Side chain substitutions in a nanobody against a Deinococcus RHS repeat protein

The surface that this nanobody covered on its target, an RHS repeat protein from Deinococcus, consisted mostly of beta strands, along with a few loop residues. It offered aliphatic side chains, a tryptophan with arginines nearby, and a stretch bearing acidic residues. All structures and outcomes described here came from computational predictions assessed at the interface, and none was measured.

Target sequence: MGGLRVCERGDTTYLLDRSGRVRSLTYARLVPDNRLWVRQSYDRAGRLTGLSVNWSGFAGRLLDVRGSFDARGRLVKETGFRARGVTTPLGSYLRAVPRGLTC

Starting nanobody: EVKLVESGGGLVQPGGSLRLSCAASGRGVLFPLMGWYRQTPGKQRDLVAGIDFDGLTYYGDSVKGRFTISRDNTKNTVYLQMNSLKPEDTAVYYCAARALRLGETHVTRYWGQGTQVTVSS

A model of the two together, with the target as the first chain:
């Protein structure tokens, strides 16, 4: 018996627990020569805990990074690959969890 | 245009192992999430396992610790290693994928045709 459900809205896929809380929010964009994939992770209390960003352009990887968040929602650690000159703050990739999400 | 091709099902004794494969094809397609569901007659399809693009995995409670999902993003292929099989694992196993095609703004769910797994003495 699985407690997790998968549902999708637009370009976004949600992983929900039994209580209907979002545990993972994933979105992607695919256009010529540019691919973006982002996952936001949440704990059982609904707090943002992590962010993964995969971004590739024509010449290769631009970002392949993971960020960790504290209990106040602040980014406290970033690890992985960031191409030279790519300075976009990780917080700019965050999306809000929609209210009233139904599967 | 998007196709999912499953393989690896069959008949096995309790305690045995099987490995399922699902190859996803399609030009200009990203697969944010791939996974496996299973269904017995008269019941809904139940989640068995899923894996996202970055390798985050999740499992149904009845298979946790016995089944392992993995994916190869270069081949757009997902694998399910099923160990310690029990008669209650007998079902049709369906590959499922969420796909985003080039230029589209919404994710679409695709299903494979299903492969039978039978665990019987």
């Amino acid at each position: 018996m699985g407690g997790l459900r998968v549902c999708e809205r637009g370009d976004t896929t949600y992983l929900l627990d039994r209580s209907g809380r979002v545990r993972s929010l994933t979105y992607a964009r695919l256009v010529p020569d540019n691919r973006l994939w982002v996952r936001q992770s949440y704990d059982r209390a609904g707090r943002l805990t992590g962010l993964s960003v995969n971004w590739s352009g024509f010449a290769g990887r631009l970002l392949d990074v993971r960020g960790s968040f504290d209990a106040r929602g602040r980014l406290v650690k970033e690890t992985g690959f960031r191409a030279r000159g790519v300075t976009t703050p990780l917080g700019s990739y965050l999306r809000a969890v929609p209210r009233g999400l139904t599967c | 245009e998007v196709k999912l091709v499953e393989s690896g099902g069959g008949l096995v004794q309790p305690g045995g192992s099987l490995r399922l494969s699902c190859a996803a094809s399609g030009r200009g397609v990203l697969f944010p999430l791939m996974g496996w569901y299973r269904q017995t007659p008269g019941k809904q399809r139940d989640l068995v396992a899923g894996i996202d693009f970055d390798g985050l995995t999740y499992y149904g409670d009845s298979v946790k610790g016995r089944f392992t999902i993995s994916r190869d993003n270069t081949k757009n292929t997902v694998y399910l290693q099923m160990n310690s099989l029990k008669p209650e694992d007998t079902a049709v196993y369906y590959c499922a994928a969420r796909a985003l095609r080039l230029g589209e703004t919404h994710v679409t769910r695709y299903w494979g045709q299903g492969t039978q797994v039978t665990v019987s003495s």

Residues are numbered sequentially along each chain, without an antibody numbering scheme. In the starting model, the binder's CDR1 loop touched target V6 and R35. CDR2 reached from target L4, V6 and L15 to the region around W37, R39 and R66, while CDR3 lay against target V6, E8, G10, D11 and the run from A28 to P32. Each trial was made on the best design so far, initially this starting sequence.

Trial 1 made the substitution T105L in CDR3, where the threonine shared a backbone hydrogen bond with target D11. The predicted verdict was strongly detrimental, and the starting design was retained. The variant could not be placed on the target with confidence. Leucine has the same backbone groups as threonine, so its bulk or lack of polarity may have disturbed the loop shape that presented them.

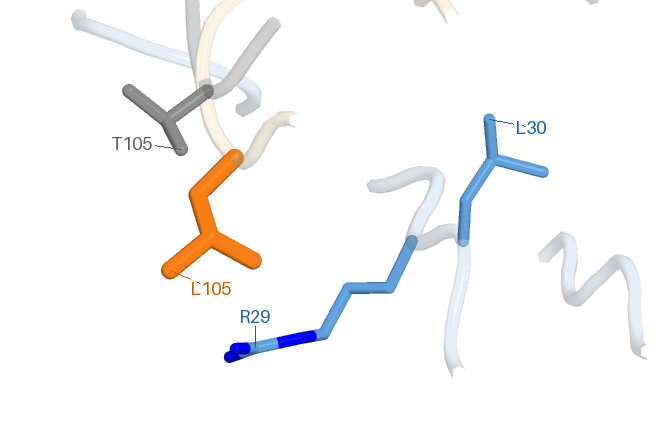
T105L is shown near target R29 and L30, with the old side chain gray, the new one orange and target residues blue. In every panel, a dashed line is a polar contact in that particular model; a bond that most other predictions lack is treated as absent in the text.

Trial 2 introduced Y58P in CDR2, replacing a tyrosine that rested on target L4, V6 and L15. Computed against the best design so far, the outcome was sharply negative for binding, and proline was dropped. No reliable binding arrangement emerged. Proline lacks a broad aromatic face to cover that hydrophobic patch and also restricts the backbone, either of which could have mattered.

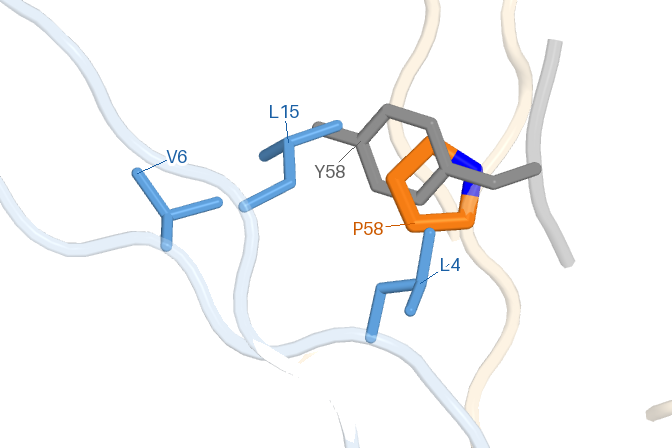
Binder Y58P is shown with target L4, V6 and L15.

Trial 3 put Y58V at the same position, again replacing the ring over target L4, V6 and L15. Predicted affinity was severely compromised, so tyrosine stayed. The model again gave no dependable placement. Valine is hydrophobic and comfortable in strands, which suggested that the loss of tyrosine's reach and flat surface was a problem common to both replacements.

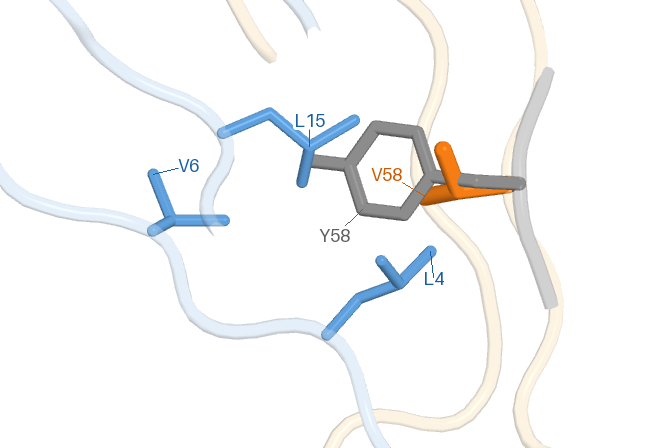
The Y58V variant is laid onto the earlier design's pose, beside target L4, V6 and L15.

Trial 4 tested T105S, at the CDR3 residue whose backbone bonded to target D11. The substitution was predicted to be inconsequential and was not carried forward. Serine preserved the same hydrogen bond. Set beside the leucine result, this suggested that threonine's methyl group was dispensable as long as the side chain remained small and polar.

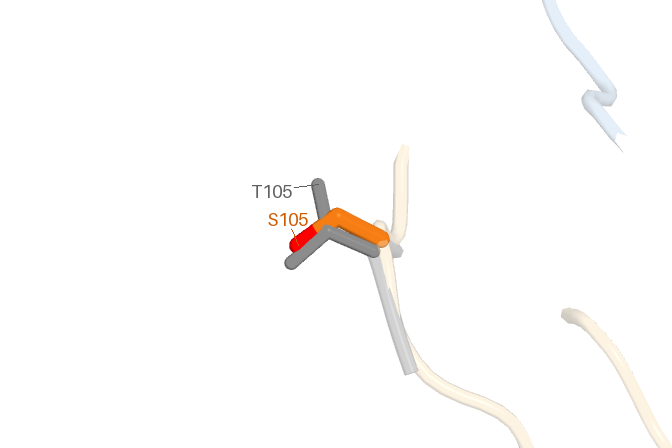
Binder T105S is shown with no target residue close enough to be drawn.

Trial 5 made D52L in CDR2, where the aspartate lay against target W37 and formed a salt bridge with target R39. The computed comparison came out negative for binding, and aspartate was kept. Leucine only grazed target L15, S24, T26 and R39. CDR1 picked up contacts with target L30 and W37, but binder F53 lost target N54 and binder D54 lost target W37. Removing a charge partner for the arginine probably unsettled this part of CDR2.

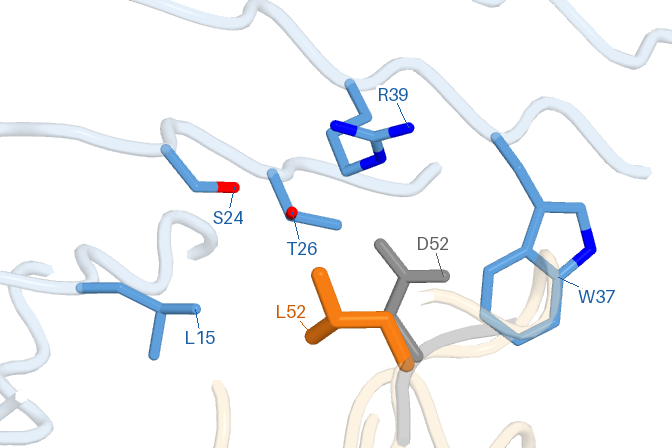
Binder D52L is shown among target L15, S24, T26, W37 and R39.

Trial 6 introduced G103D in CDR3, at a glycine joined to target L30 by a hydrogen bond between backbones. Expected affinity fell greatly, and the substitution was discarded. The variant's position on the target was uncertain. Glycine can adopt backbone angles that other residues find costly, so aspartate may have strained the loop or simply lacked room.

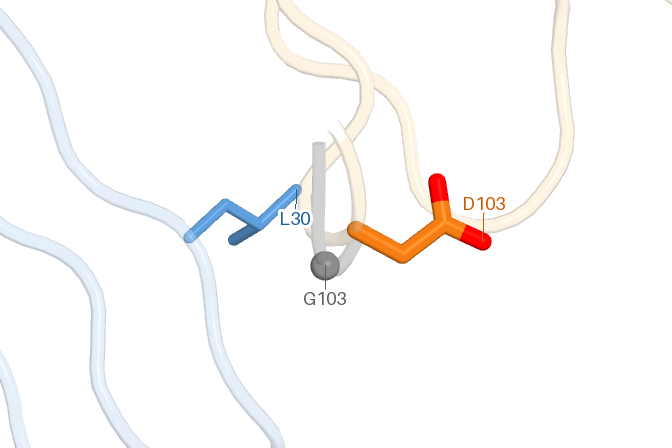
The G103D variant is laid onto the earlier design's pose, next to target L30.

Trial 7 tested L100F, changing a CDR3 leucine that sat against target A28 and R29. The model's verdict was heavily detrimental, so leucine remained. There was no trustworthy complex from which to read new contacts. Both residues are hydrophobic, so shape was the likelier difficulty, since a rigid ring may not fit where a smaller branched chain does.

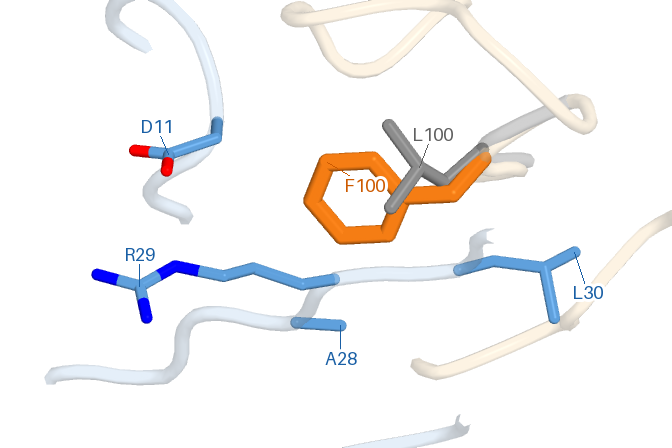
Binder L100F is shown with target D11, A28, R29 and L30.

Trial 8 made P32W in CDR1, where the binder's proline only brushed target T26, A28 and W37. Relative to the best design so far, the computed outcome was strongly negative for binding, and tryptophan was rejected. The new ring pressed against target T26, Y27 and W37, while binder Y58 lost target V6 and binder H106 lost target G10. Its bulk may have won local contact at the cost of shifting the other loops.

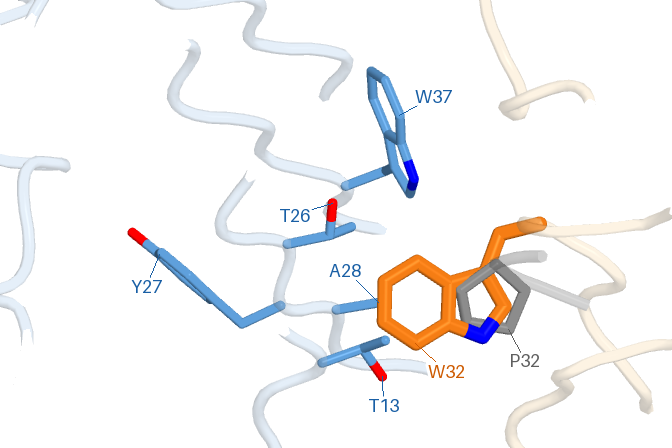
Binder P32W is shown with target T13, T26, Y27, A28 and W37.

Trial 9 introduced D54E in CDR2. On the target, this aspartate touched W37, formed salt bridges with R39 and R66, hydrogen bonded to S52 and sat near the like charge of D64. Predicted affinity was compromised, and aspartate stayed. Glutamate kept these relationships except for the bridge to target R66, and binder F53 lost target N54. New contacts appeared at target M1 and G3 without making up the difference. The extra methylene probably placed the charge poorly for engaging both arginines.

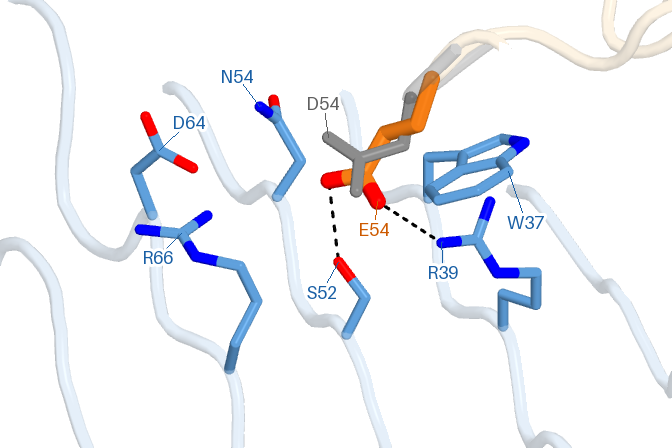
Binder D54E is shown with target W37, R39, S52, N54, D64 and R66.

Trial 10 tested F53L, replacing the CDR2 phenylalanine that leaned on target W37 and N54. The variant was judged highly detrimental in the prediction and was set aside. It could not be seated reliably on the target. A plausible reading was that the tryptophan needed a broad aromatic partner, which leucine could not supply.

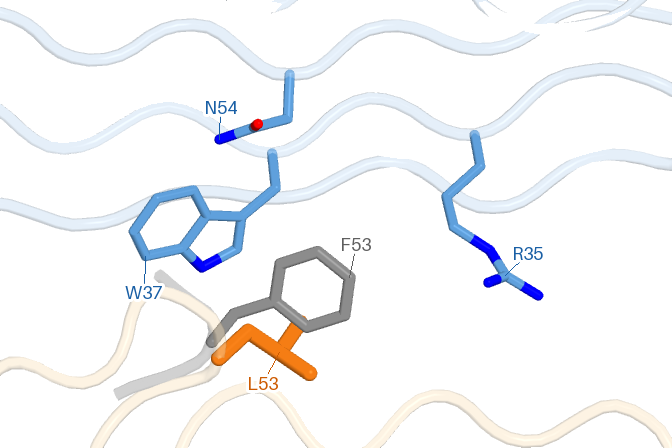
Binder F53L is shown beside target R35, W37 and N54.

Trial 11 combined T105H and H106Q in CDR3. The threonine's backbone had bonded to target D11, and the histidine had rested on target G10. The computed effect on binding was steeply negative, and neither substitution was kept. The predicted complex was too uncertain to interpret. A larger residue at binder position 105 may have caused trouble, as leucine apparently did, but its effect could not be separated from that of H106Q.

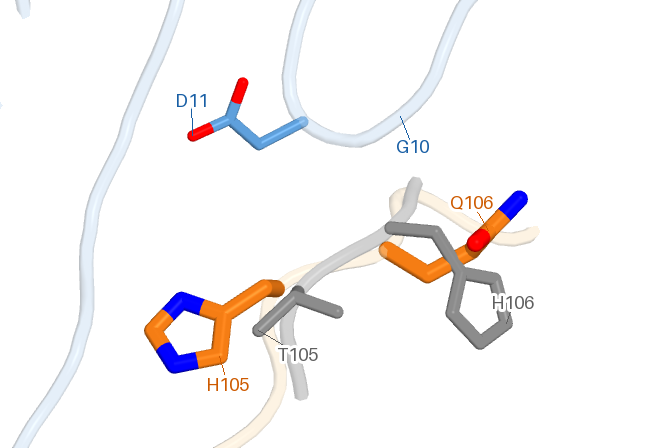
Binder T105H and H106Q are shown with target G10 and D11.

Trial 12 made P32L, at the CDR1 proline in faint contact with target T26, A28 and W37. Predicted affinity was improved, and this variant became the best design so far. Leucine settled against target A28 with no loss of contacts elsewhere. It seemed large enough to fill loosely occupied space while avoiding the disturbance seen with tryptophan.

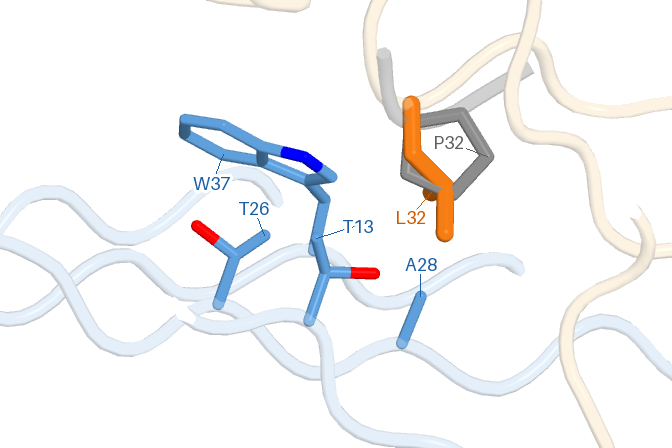
Binder P32L is shown with target T13, T26, A28 and W37.

Trial 13 introduced L102E in CDR3, where the leucine lay across target L30, V31 and P32. The modelled verdict was inconsequential, and leucine was retained. Glutamate covered the same residues. Elsewhere, binder F53 gained contact with target R35, and binder D54 lost a backbone hydrogen bond to target R66. The site was probably open enough for glutamate's methylenes to touch the target while its charge faced water.

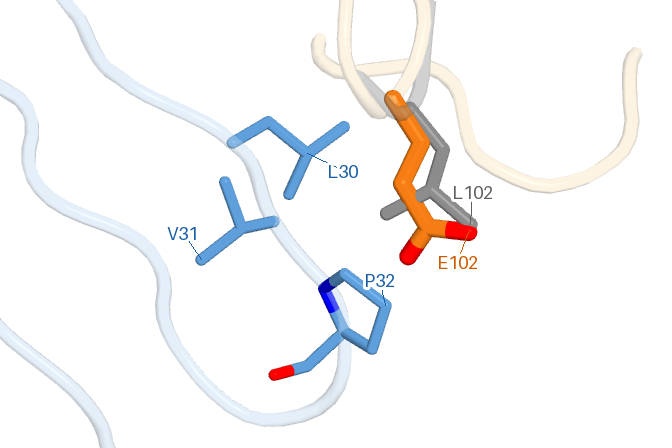
Binder L102E is shown against target L30, V31 and P32.

Trial 14 paired L32Y in CDR1 with L102V in CDR3. The first leucine had contacted target A28, and the second target L30, V31 and P32. Computed against the best design so far, the pair was strongly negative for binding and was dropped. Tyrosine lay against target T13 and T26 instead of A28, valine kept its predecessor's contacts, and binder H106 lost target G10. The resemblance to P32W suggested crowding by a large ring, although this trial alone could not assign the cause.

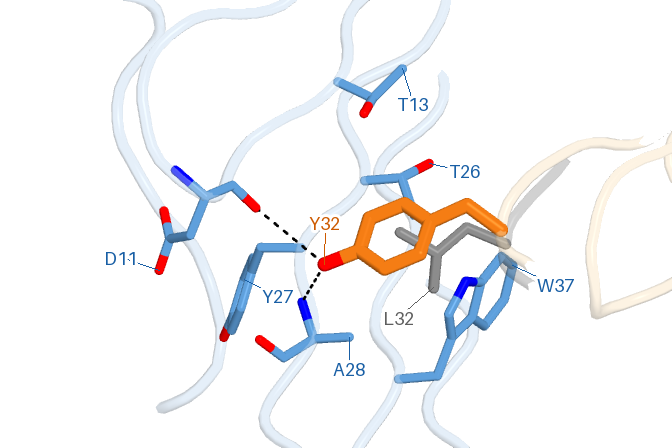
Binder L32Y is shown with target D11, T13, T26, Y27, A28 and W37.

Trial 15 tested V107L in CDR3, where the valine nestled against target E8 and D11 and shared a backbone hydrogen bond with target G10. Modelled affinity was badly compromised, so valine stayed. Leucine made only glancing contact with target E8, G10 and T13, and the hydrogen bond disappeared. Binder Y59 gained a backbone bond to target G3, while binder D61 lost target G2. Valine's compact, beta-branched shape favors an extended backbone and may have held this segment close to the target.

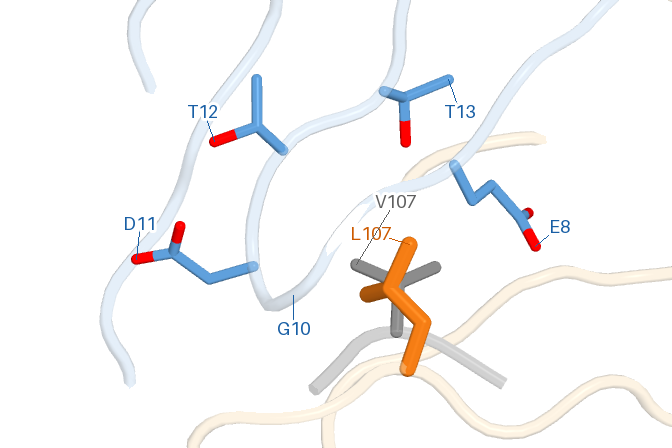
Binder V107L is shown with target E8, G10, D11, T12 and T13.

Trial 16 made L102V alone, shortening the side chain over target L30, V31 and P32. The prediction rated it inconsequential, and it was not adopted. Valine maintained those contacts, and binder F53 gained target R35. This supported the idea of a permissive site and pointed to L32Y as the likely source of the loss in trial 14.

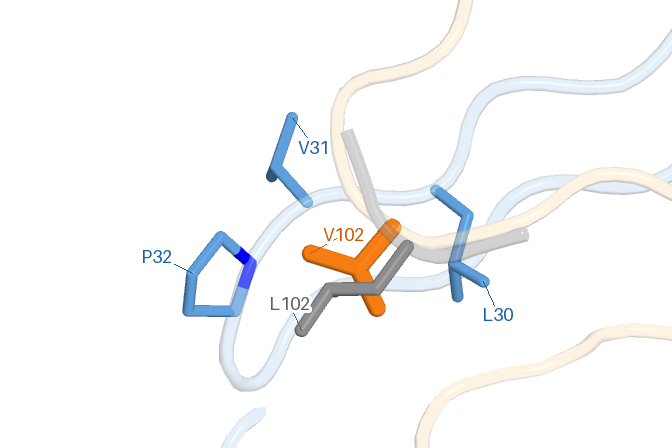
Binder L102V is shown against target L30, V31 and P32.

Trial 17 introduced L56D in CDR2, replacing a leucine that lay alongside target R39. The computed outcome was positive for binding, making this the best design so far. Aspartate kept the contact and added a salt bridge to that arginine, while binder D52 lost its own. Binder L100 gained target L30, binder Y58 lost target V6, and binder D54 was no longer near the like charge of target D64. A smaller, acidic residue may have suited the arginine better, but with one salt bridge traded for another, the contacts did not establish charge as the reason.

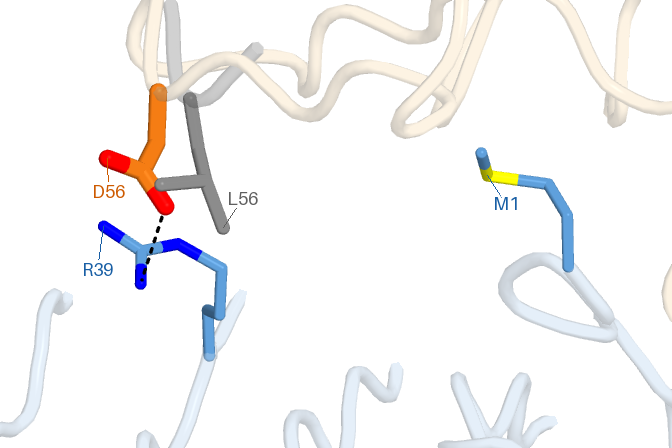
Binder L56D is shown with target M1 and R39.

Trial 18 combined L30F in CDR1 with D56A in CDR2. The binder's L30 had touched target L30 and R35, and its D56 had formed the salt bridge with target R39. Predicted affinity was improved, and both substitutions were kept. Phenylalanine retained the leucine's partners and also reached target A28 and W37, while alanine still touched target R39 without a salt bridge. Wider hydrophobic coverage was a plausible contributor, but neither substitution was tested alone, so the gain belonged to the pair.

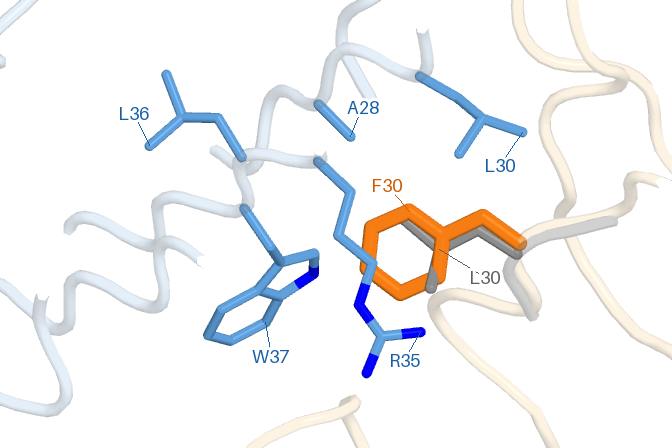
Binder L30F is shown with target A28, L30, R35, L36 and W37.

The best design overall came from trial 18 and differed from the start by L30F, P32L and L56A. Its predicted binding was far better than that of the starting nanobody, and its interface was modelled with confidence.

Final nanobody: EVKLVESGGGLVQPGGSLRLSCAASGRGVFFLLMGWYRQTPGKQRDLVAGIDFDGATYYGDSVKGRFTISRDNTKNTVYLQMNSLKPEDTAVYYCAARALRLGETHVTRYWGQGTQVTVSS

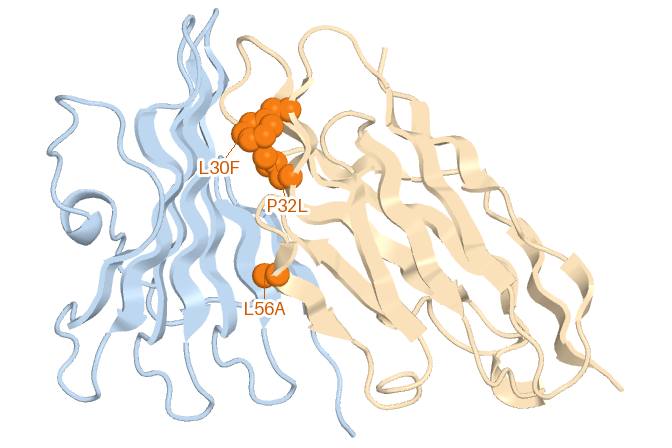
The whole final complex is shown with the target pale blue, the binder pale orange and the side chains that differ from the start as orange spheres.

Taken together, the predictions favored a binder that met target W37 with aromatic rings and the nearby arginines with short acidic side chains. In CDR2, that meant phenylalanine at 53 between aspartates at 52 and 54, with tyrosine at 58 over target L4 and L15. At binder position 56, aspartate was preferred to leucine, and alanine served in the best design together with phenylalanine at 30. Binder position 32 favored a medium hydrophobic residue, leucine, against target A28.

In CDR3, the predictions favored keeping leucine at 100, glycine at 103, a small polar residue at 105 and valine at 107, whereas 102 accepted leucine, valine or glutamate. Binder R98 and R109 formed salt bridges with target E8 in both the starting and final models but were never varied. The binder changes to avoid were large rings at 32 or 100, loss of the rings at 53 or 58, a hydrophobic replacement at 52, and longer side chains at 54, 103, 105 or 107, even when the substitution looked conservative.